# Designing an antibody Fv against ferrous iron transport protein A

Target, ferrous iron transport protein A from Pseudomonadaceae (residues unprefixed): MHDLQAQRRYRIAGYRPGIGAAFRQRLFSMGLLPGAELQVRRVAPLGDPVQVDTRQCSLVLRRRDLAFLQLTPQD

Starting Fv (heavy chain H:, light chain L:, each numbered sequentially): VH: QVQLKQSGPGLVQPSQSLSITCTVSGFSLTDYAVHWVRQSPGKGLEWLGLIDGPTIHAYSPAFISRLSISEDNSKSQVFFKMNSLQADDTAIYFCARSVFIGGTNVFDYWGQGTSVTVSS VL: DIVMTQSQKFMSTTVGDRVSITCKASQNIGSALAWYQQKPGQSPKLLIYSASTRHTGVPDRFTGSGSGTDFTLTISNMQSEDLADYFCQQTFTSPRYTFGGGTKLEIK

Predicted starting complex, target first:
């Protein structure tokens, strides 16, 4: 998913269908839940990992982990 | 049973790095996140960051520039590294396992703590 | 951030007493509150989660109560081994949970 842009803000609208319950719980436990905002700080040159900021923390994770989130640009 | 055992550093000079190893037993690092929390007289208990499996890391914004957390699941070890220590980083550093119960996460098992003093 | 306030920094007590430790959240956190015990020289130990549920192995003289913003840990029939620091923690906002400043129990 190459539409994640460094320094862009997104709101989480929901989880995509097909996300497993265990992985949804992991994202929820990281503060990645519907209604939360995140800002992409950095996308590594090869596309992974991605650094995002939320109100609570800075996260480092893979693009495929973020692909389960329905993201709405906030600019 | 479930244990988290921490390496014990000691006196650290200003501007130096702190490294702590948390060795876990009784559970797999693929199944539970491990958090780091420190305790100081001035700030009490303060959340620093976590690792959840090999690919997900989270850091408190105050520490993102100088803290890294990594793991070696084959050795059941979590590694905490913090650079550029100053006097107000003097604290007891804990690793702790989180468990999801009652719809939230709590820390059900803690390491014994690593006392760190940053001398002037 | 959600600020957790334990207004009593230390409390004097005697064996056999009933002791109540309070914790106030800066916003409604429902029942997303945990209590920890920390004895001198030891790490924190989970006592209560979800405001009122005792963790496994915790004696029934420890009772958690409250919801919303005001929470209480009550120790009935205080024992000498209960001398410790007690911390509340909000578990409402993931993953950076915040802690109260602690309440230290001392013998008179």
């Amino acid at each position: 998913m190459h539409d994640l842009q460094a320094q862009r803000r997104y709101r989480i609208a929901g989880y995509r269908p097909g996300i497993g319950a265990a992985f949804r719980q992991r994202l929820f436990s990281m503060g990645l839940l519907p209604g939360a905002e995140l800002q992409v700080r950095r996308v590594a040159p090869l596309g992974d990992p991605v650094q995002v900021d939320t109100r609570q923390c800075s996260l480092v994770l893979r693009r495929r982990d973020l692909a389960f989130l329905q993201l709405t640009p906030q600019d | 049973q479930v244990q988290l055992k921490q390496s014990g550093p000691g006196l650290v000079q200003p501007s130096q790095s702190l490294s702590i190893t948390c060795t876990v037993s009784g559970f797999s690092l693929t199944d539970y996140a491990v958090h780091w929390v420190r305790q100081s007289p001035g700030k009490g208990l303060e959340w620093l960051g976590l690792i959840d499996g090999p690919t997900i890391h989270a850091y408190s914004p105050a520490f993102i520039s100088r803290l890294s957390i990594s793991e070696d699941n084959s050795k059941s070890q979590v590694f905490f590294k913090m650079n550029s220590l100053q006097a107000d980083d003097t604290a007891i550093y804990f690793c702790a396992r989180s468990v999801f119960i009652g719809g939230t996460n709590v820390f059900d098992y803690w390491g014994q703590g690593t006392s760190v003093t940053v001398s002037s | 951030d959600i600020v957790m306030t334990q207004s009593q920094k230390f409390m004097s007590t005697t064996v056999g007493d009933r002791v109540s430790i309070t914790c106030k959240a800066s916003q409604n956190i429902g029942s997303a509150l945990a209590w920890y015990q920390q004895k001198p020289g030891q790490s924190p130990k989970l006592l209560i989660y979800s405001a009122s549920t005792r963790h496994t192995g915790v004696p029934d003289r420890f009772t958690g109560s409250g919801s919303g913003t005001d929470f209480t840990l009550t120790i009935s029939n205080m024992q000498s081994e209960d001398l410790a620091d007690y911390f509340c923690q909000q578990t409402f906002t993931s993953p950076r949970y915040t802690f109260g400043g602690g309440t230290k129990l001392e013998i008179k």

All structures and binding effects here are computed estimates rather than measurements.

## Step 1

Problem: Methionine replaces H:His57, which contacts Val60 and shares a backbone hydrogen bond with it. Isoleucine replaces H:Val99, which has no steady contact. Is this a gain-of-binding variant?

Solution: Yes, it is predicted to gain binding and becomes the template. H:Met57 keeps both interactions, H:Ile99 remains uninvolved, and L:Thr93 now meets Gln56. Methionine may suit the nonpolar valine, but neither mutation is tested alone.

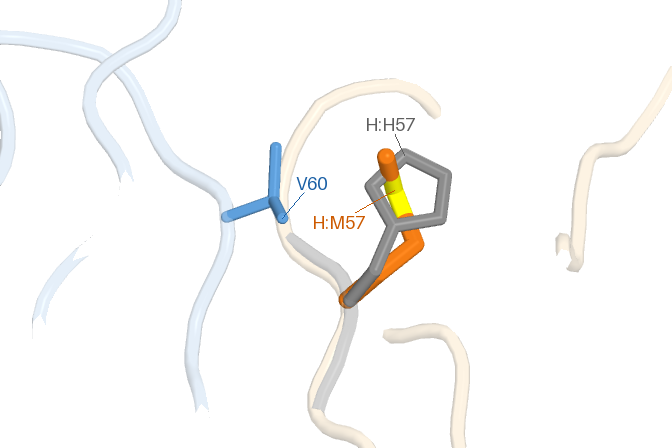
Methionine (orange) in place of H:His57 (gray), beside target Val60 (blue). These views use one predicted model apiece and draw its polar contacts as dashes; the discussion ignores those that don't recur across predictions.

## Step 2

Problem: Phenylalanine replaces H:Asp52, which contacts Met30 and holds Arg26 by a salt bridge and a backbone hydrogen bond. Histidine returns in place of H:Met57, beside Val60. Is binding diminished?

Solution: Yes, predicted binding falls sharply, with no reliable placement on the target. Histidine was tolerated at the start, so the lost negative charge is the likelier cause.

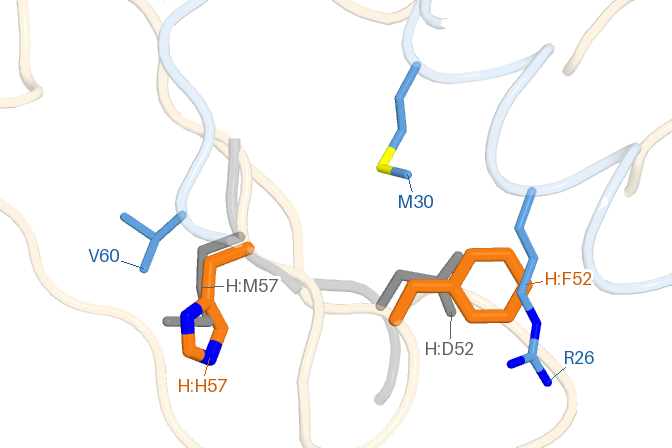
Phenylalanine at H:52 and histidine at H:57, with Arg26, Met30 and Val60.

## Step 3

Problem: Rate the affinity effect of aspartate in place of H:Met57, beside Val60, and tyrosine in place of L:Thr93, beside Gln56.

Solution: Strongly negative, by prediction, and no dependable complex emerges. A charge against valine may be costly, or the tyrosine too large.

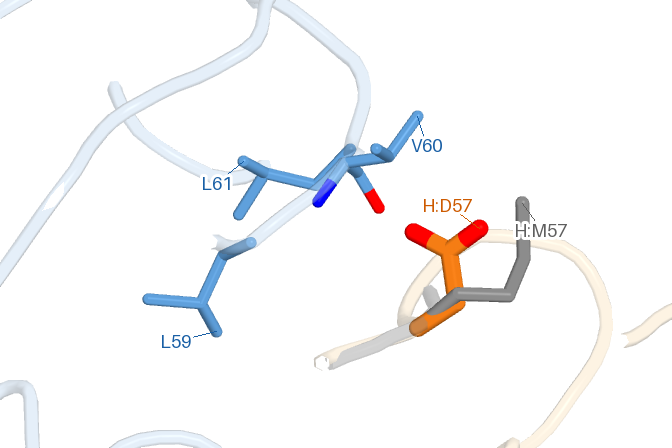
Aspartate at H:57, overlaid on the template's pose near Leu59, Val60 and Leu61.

## Step 4

Problem: Phenylalanine replaces H:Ala58, which contacts Leu59, and arginine replaces L:Ser94, which contacts Ser29. Phenylalanine also replaces L:Arg96, which hydrogen-bonds to the Gln56 backbone. Does binding improve?

Solution: No, it is predicted to be far weaker, and the pose is uncertain. Phenylalanine cannot make arginine's hydrogen bond, and a ring may crowd the alanine's site.

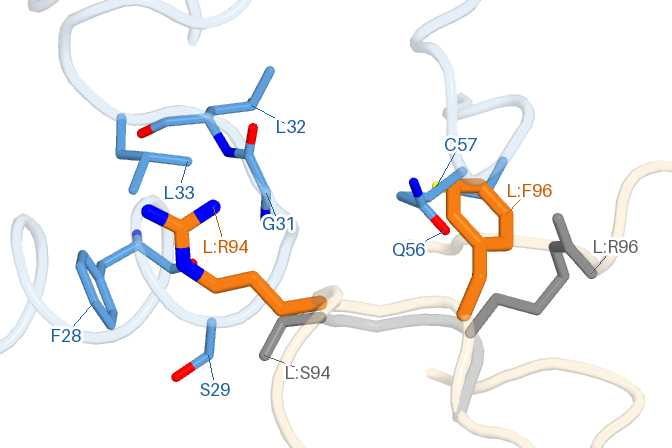
Arginine at L:94 and phenylalanine at L:96, overlaid on the template's pose near Phe28, Ser29 and Gln56.

## Step 5

Problem: The variant has methionine in place of H:Leu50 (against Met30), leucine in place of H:Phe100 (against Gln25 and Phe28), and lysine in place of L:Arg96 (bonded to Gln56). Is binding reduced?

Solution: Yes, modelled binding drops. H:Met50 and L:Lys96 only graze their partners, and H:Leu100 trades Phe28 for Arg26. Hydrogen bonds from H:Asp52 to Arg26 and H:Asn105 to Ser29 also vanish. Even conservative mutations seem to loosen this fit.

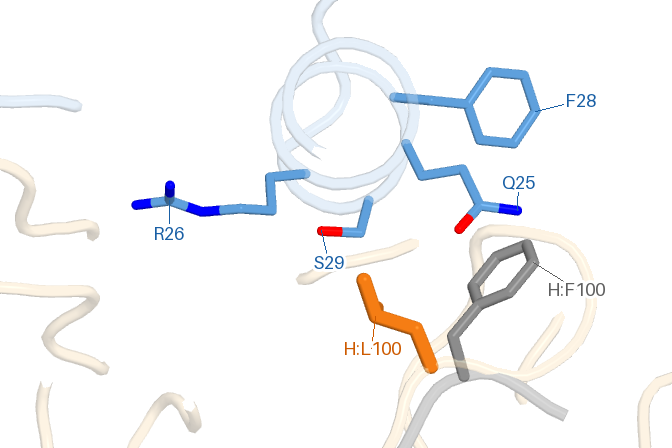
Leucine at H:100, with Gln25, Arg26, Phe28 and Ser29.

## Step 6

Problem: Tyrosine replaces H:Met57 beside Val60, leucine replaces H:Phe100 beside Gln25 and Phe28, and serine replaces L:Arg96 beside Gln56. Is the affinity effect positive, negative or null?

Solution: Very negative, the prediction suggests, with no trustworthy pose. Serine is probably too short to reach Gln56, though any of the three could contribute.

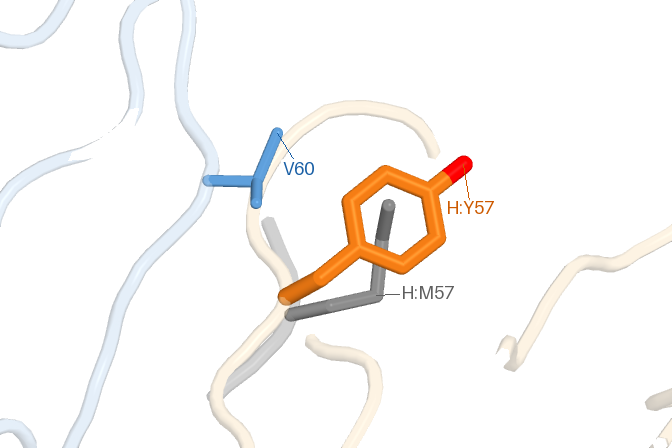
Tyrosine at H:57, with Val60.

## Step 7

Problem: Isoleucine replaces L:Thr93, which contacts Gln56. Glutamate replaces L:Ser94, which contacts Ser29, and leucine replaces L:Tyr97, which brushes Ser29. Does the variant gain binding?

Solution: No, a large loss is predicted, and its position is unresolved. Glutamate may be hard to bury here, but no contacts are available to single out a cause.

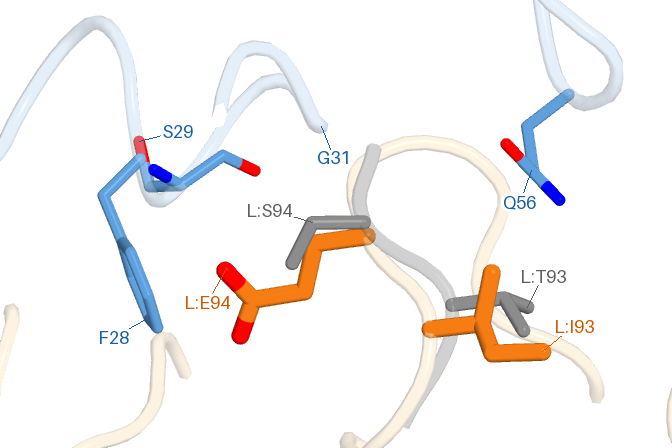
Isoleucine at L:93 and glutamate at L:94, with Phe28, Ser29 and Gln56.

## Step 8

Problem: Lysine replaces H:Gly53, which skims Arg26, and alanine replaces H:Thr55, which contacts Arg62. Valine replaces H:Ile56, which contacts Phe23, Met30 and Asp65. Does binding suffer?

Solution: Yes, heavily, according to the prediction. H:Lys53 gains a backbone hydrogen bond to Arg26 while H:Asp52 loses its own. H:Ala55 leaves Arg62, H:Val56 reaches only Met30 and Leu61, and H:Leu50 loses Met30. The smaller side chains probably underfill this surface.

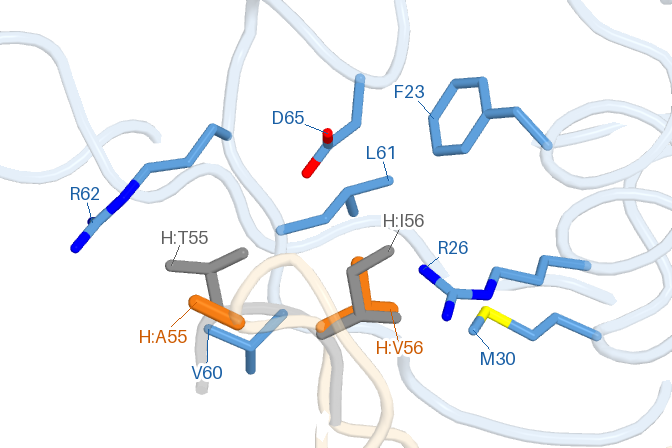
Alanine at H:55 and valine at H:56, with Phe23, Met30, Leu61 and Arg62.

## Step 9

Problem: Rate the affinity effect of lysine in place of H:Gly53 (skimming Arg26), tyrosine in place of H:Ala58 (against Leu59), and methionine in place of L:Tyr97 (brushing Ser29).

Solution: Markedly negative in the prediction, without a credible complex. Lysine at H:53 still allowed a pose in step 8, so crowding at H:58, as suspected in step 4, is plausible.

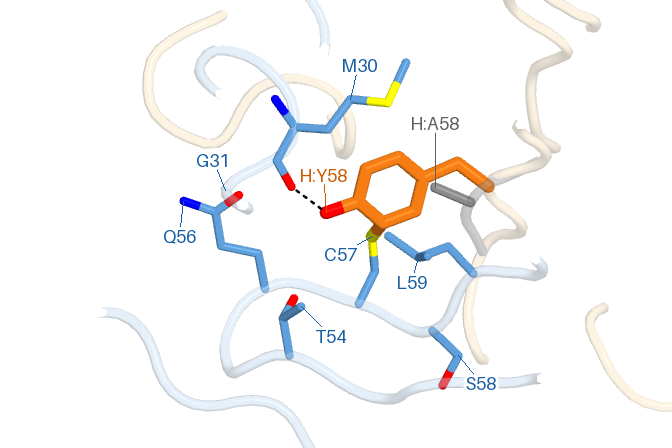
Tyrosine at H:58, with Met30, Cys57 and Leu59.

## Step 10

Problem: Serine replaces both H:Thr55, which contacts Arg62, and L:Arg96, which bonds to Gln56. Is this a gain for binding?

Solution: No, computed binding is much weaker and the pose unreliable. Threonine gives up only a methyl group, so losing arginine's reach is the stronger suspect.

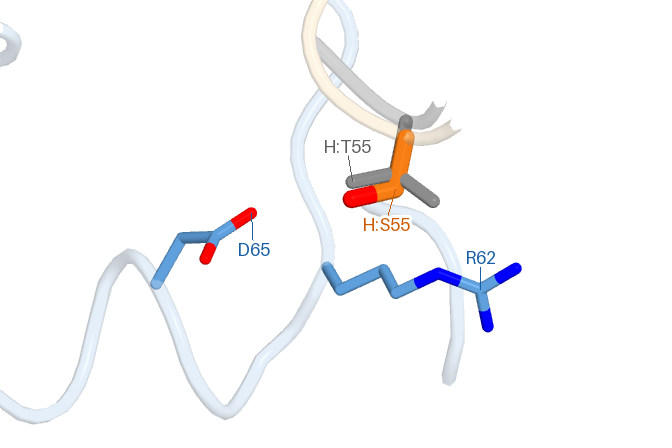
Serine at H:55, with Arg62 and Asp65.

## Step 11

Problem: Arginine replaces H:Met57 beside Val60, and asparagine replaces H:Phe100 beside Gln25 and Phe28. Phenylalanine replaces H:Gly103, which grazes Phe28. Is binding diminished?

Solution: Yes, greatly, as modelled, and the Fv finds no convincing position. The new ring apparently cannot offset a lost ring at H:100 and a charge beside Val60.

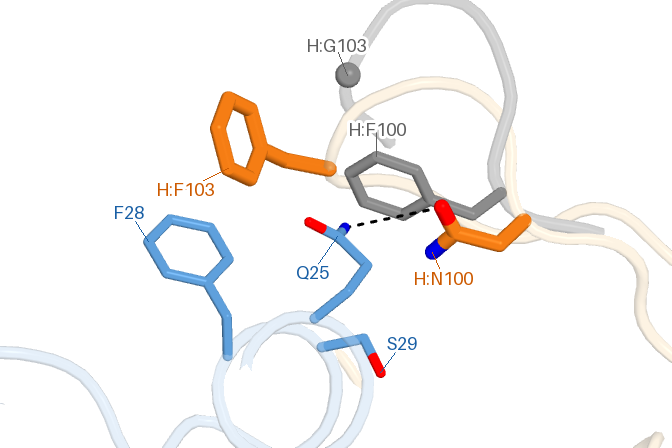
Asparagine at H:100 and phenylalanine at H:103, with Gln25, Phe28 and Ser29.

## Step 12

Problem: Arginine replaces H:Tyr59, which touches Val60 and shares a backbone hydrogen bond with Ser58. Valine replaces H:Phe100, which contacts Gln25 and Phe28. How does affinity rate?

Solution: The predicted effect is negative. H:Arg59 keeps the bond but loses Val60, and H:Val100 reaches only Ser29. H:Leu50 loses Met30, and H:Asp52 loses its packing and backbone bond with Arg26. Removing two rings likely loosens the neighboring contacts too.

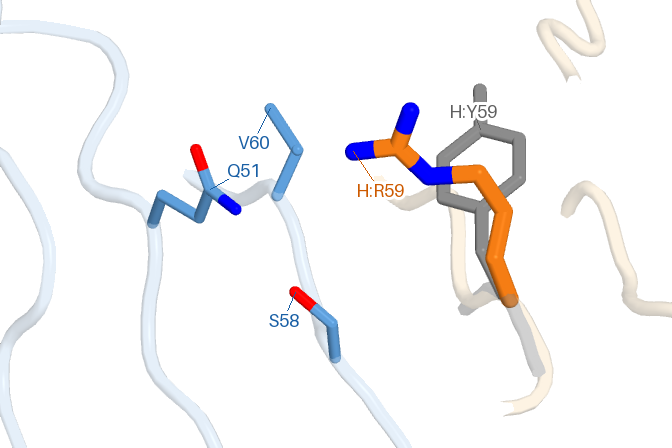
Arginine at H:59, with Gln51, Ser58 and Val60.

## Step 13

Problem: Asparagine replaces H:Gly103, which grazes Phe28, and arginine replaces H:Thr104, which has no steady contact. Methionine replaces L:Ser94, which contacts Ser29. Does binding improve?

Solution: Yes, a gain is predicted, and all three mutations enter the template. H:Asn103 rests against Phe28, H:Arg104 brushes it, and L:Met94 spans Phe28 and Ser29. Fuller coverage of that ring probably helps, though the credit cannot be divided.

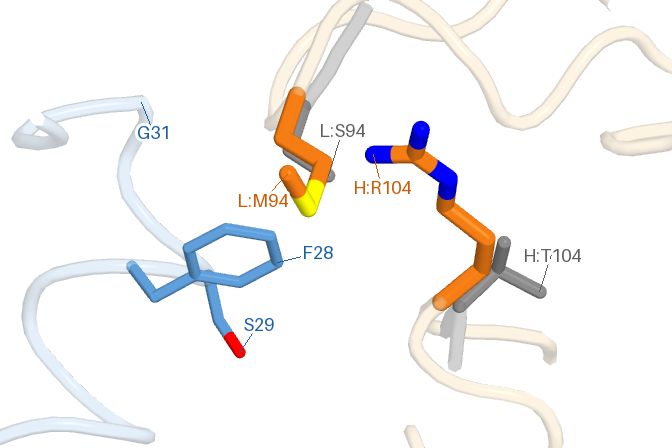
Methionine at L:94 and arginine at H:104, with Phe28, Ser29 and Gly31.

## Step 14

Problem: Phenylalanine replaces H:Leu50, against Met30, and leucine replaces H:Asp52, the salt-bridge partner of Arg26. Threonine returns in place of H:Arg104, which brushes Phe28. Is binding weakened?

Solution: Yes, it is expected to be far weaker, with no settled pose. Threonine was tolerated earlier, which points to the missing salt bridge or crowding near Met30.

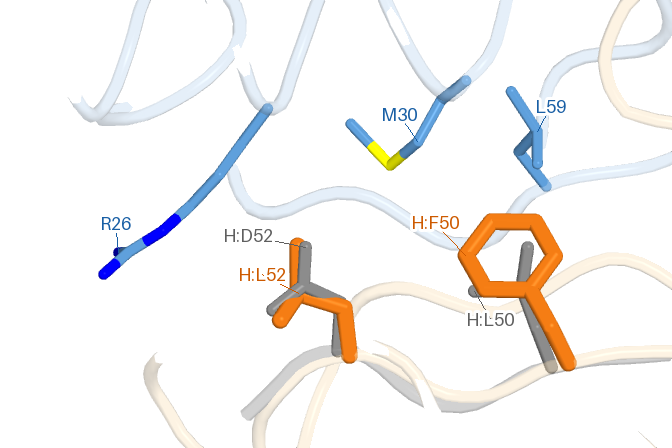
Phenylalanine at H:50 and leucine at H:52, with Arg26, Met30 and Leu59.

## Step 15

Problem: Rate the affinity effect of lysine in place of H:Met57 (beside Val60), serine in place of L:Met94 (against Phe28 and Ser29), and proline in place of L:Arg96 (bonded to Gln56).

Solution: Strongly negative, as computed, and the placement is doubtful. Proline cannot donate the hydrogen bond, serine likely uncovers Phe28, and lysine may suit Val60 poorly.

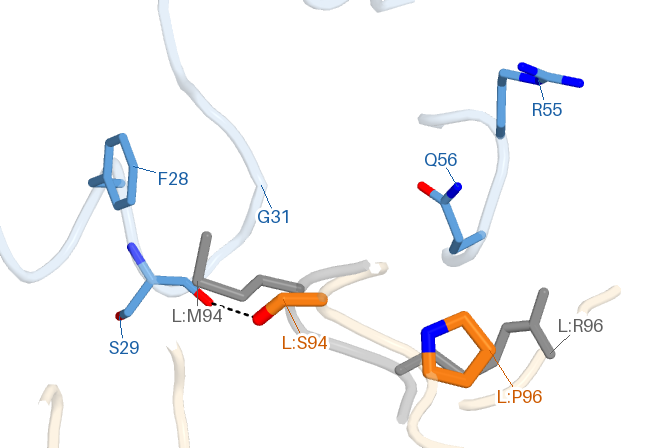
Serine at L:94 and proline at L:96, with Phe28, Ser29 and Gln56.

## Step 16

Problem: Tyrosine replaces H:Asp52, which pairs with Arg26 and contacts Met30. Aspartate replaces H:Thr55, which contacts Arg62. Is this a gain-of-binding variant?

Solution: No, predicted binding falls steeply. H:Asp55 forms salt bridges with Arg62 and Arg64, and H:Thr30 gains a backbone bond to Arg26. However, H:Tyr52 merely leans against Arg26, and H:Ile56 loses Phe23. The new charge pairs apparently cannot replace the original one.

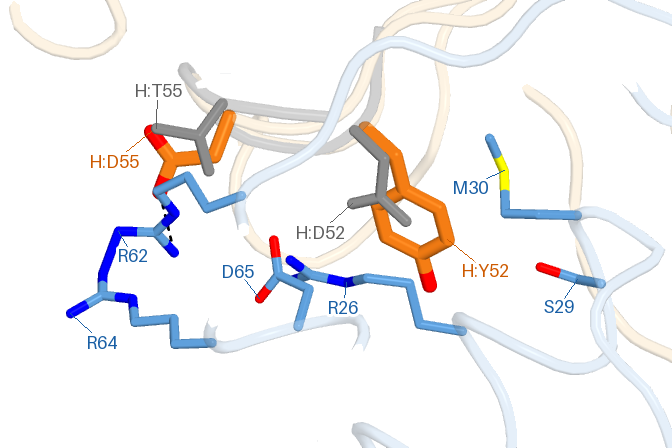
Tyrosine at H:52 and aspartate at H:55, with Arg26, Met30, Arg62 and Arg64.

## Step 17

Problem: The variant has arginine in place of H:Asp52 (paired with Arg26), tryptophan in place of H:Tyr59 (backbone-bonded to Ser58), and phenylalanine in place of L:Thr93 (against Gln56). Is binding diminished?

Solution: Yes, severely in the prediction, leaving no reliable complex. Arginine probably repels Arg26, and the larger rings may add strain.

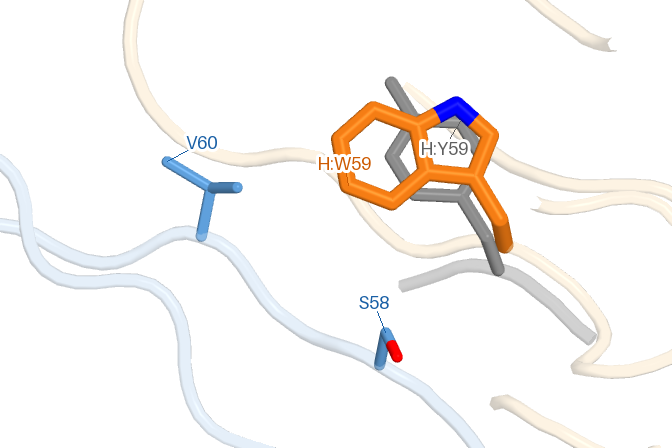
Tryptophan at H:59, with Ser58 and Val60.

## What the target favors

The best design comes from step 13 and carries H:Met57, H:Ile99, H:Asn103, H:Arg104 and L:Met94. It is predicted to bind far better than the starting Fv, with a confidently modelled interface.

Final sequence: VH: QVQLKQSGPGLVQPSQSLSITCTVSGFSLTDYAVHWVRQSPGKGLEWLGLIDGPTIMAYSPAFISRLSISEDNSKSQVFFKMNSLQADDTAIYFCARSIFIGNRNVFDYWGQGTSVTVSS VL: DIVMTQSQKFMSTTVGDRVSITCKASQNIGSALAWYQQKPGQSPKLLIYSASTRHTGVPDRFTGSGSGTDFTLTISNMQSEDLADYFCQQTFTMPRYTFGGGTKLEIK

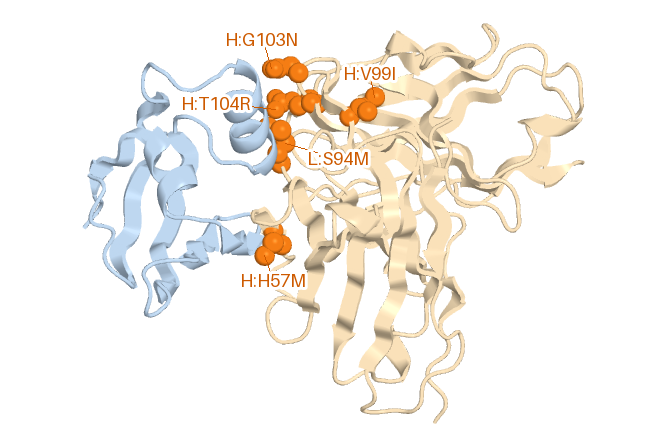
The final complex, with the target pale blue, the Fv pale orange and the changed side chains as orange spheres.

Along the target's helix, the predictions favor aspartate at H:52 facing Arg26, with aliphatic H:Leu50 and H:Ile56 around Met30. Phe28 appears best covered by aromatic H:Phe100 together with H:Asn103 and flexible, nonpolar L:Met94, while H:Asn105 hydrogen-bonds to Ser29.

Along the target's strand, they favor backbone bonds from H:Met57 to Val60 and H:Tyr59 to Ser58, with small H:Ala58 between them. L:Arg96 supplies a long hydrogen-bond donor for the neighboring Gln56.

The predictions argue against replacing H:Asp52, H:Phe100 or L:Arg96, placing charge at H:57, shrinking H:55 and H:56, or putting rings at H:58 or L:93. Because every step combines mutations, these preferences remain inferences.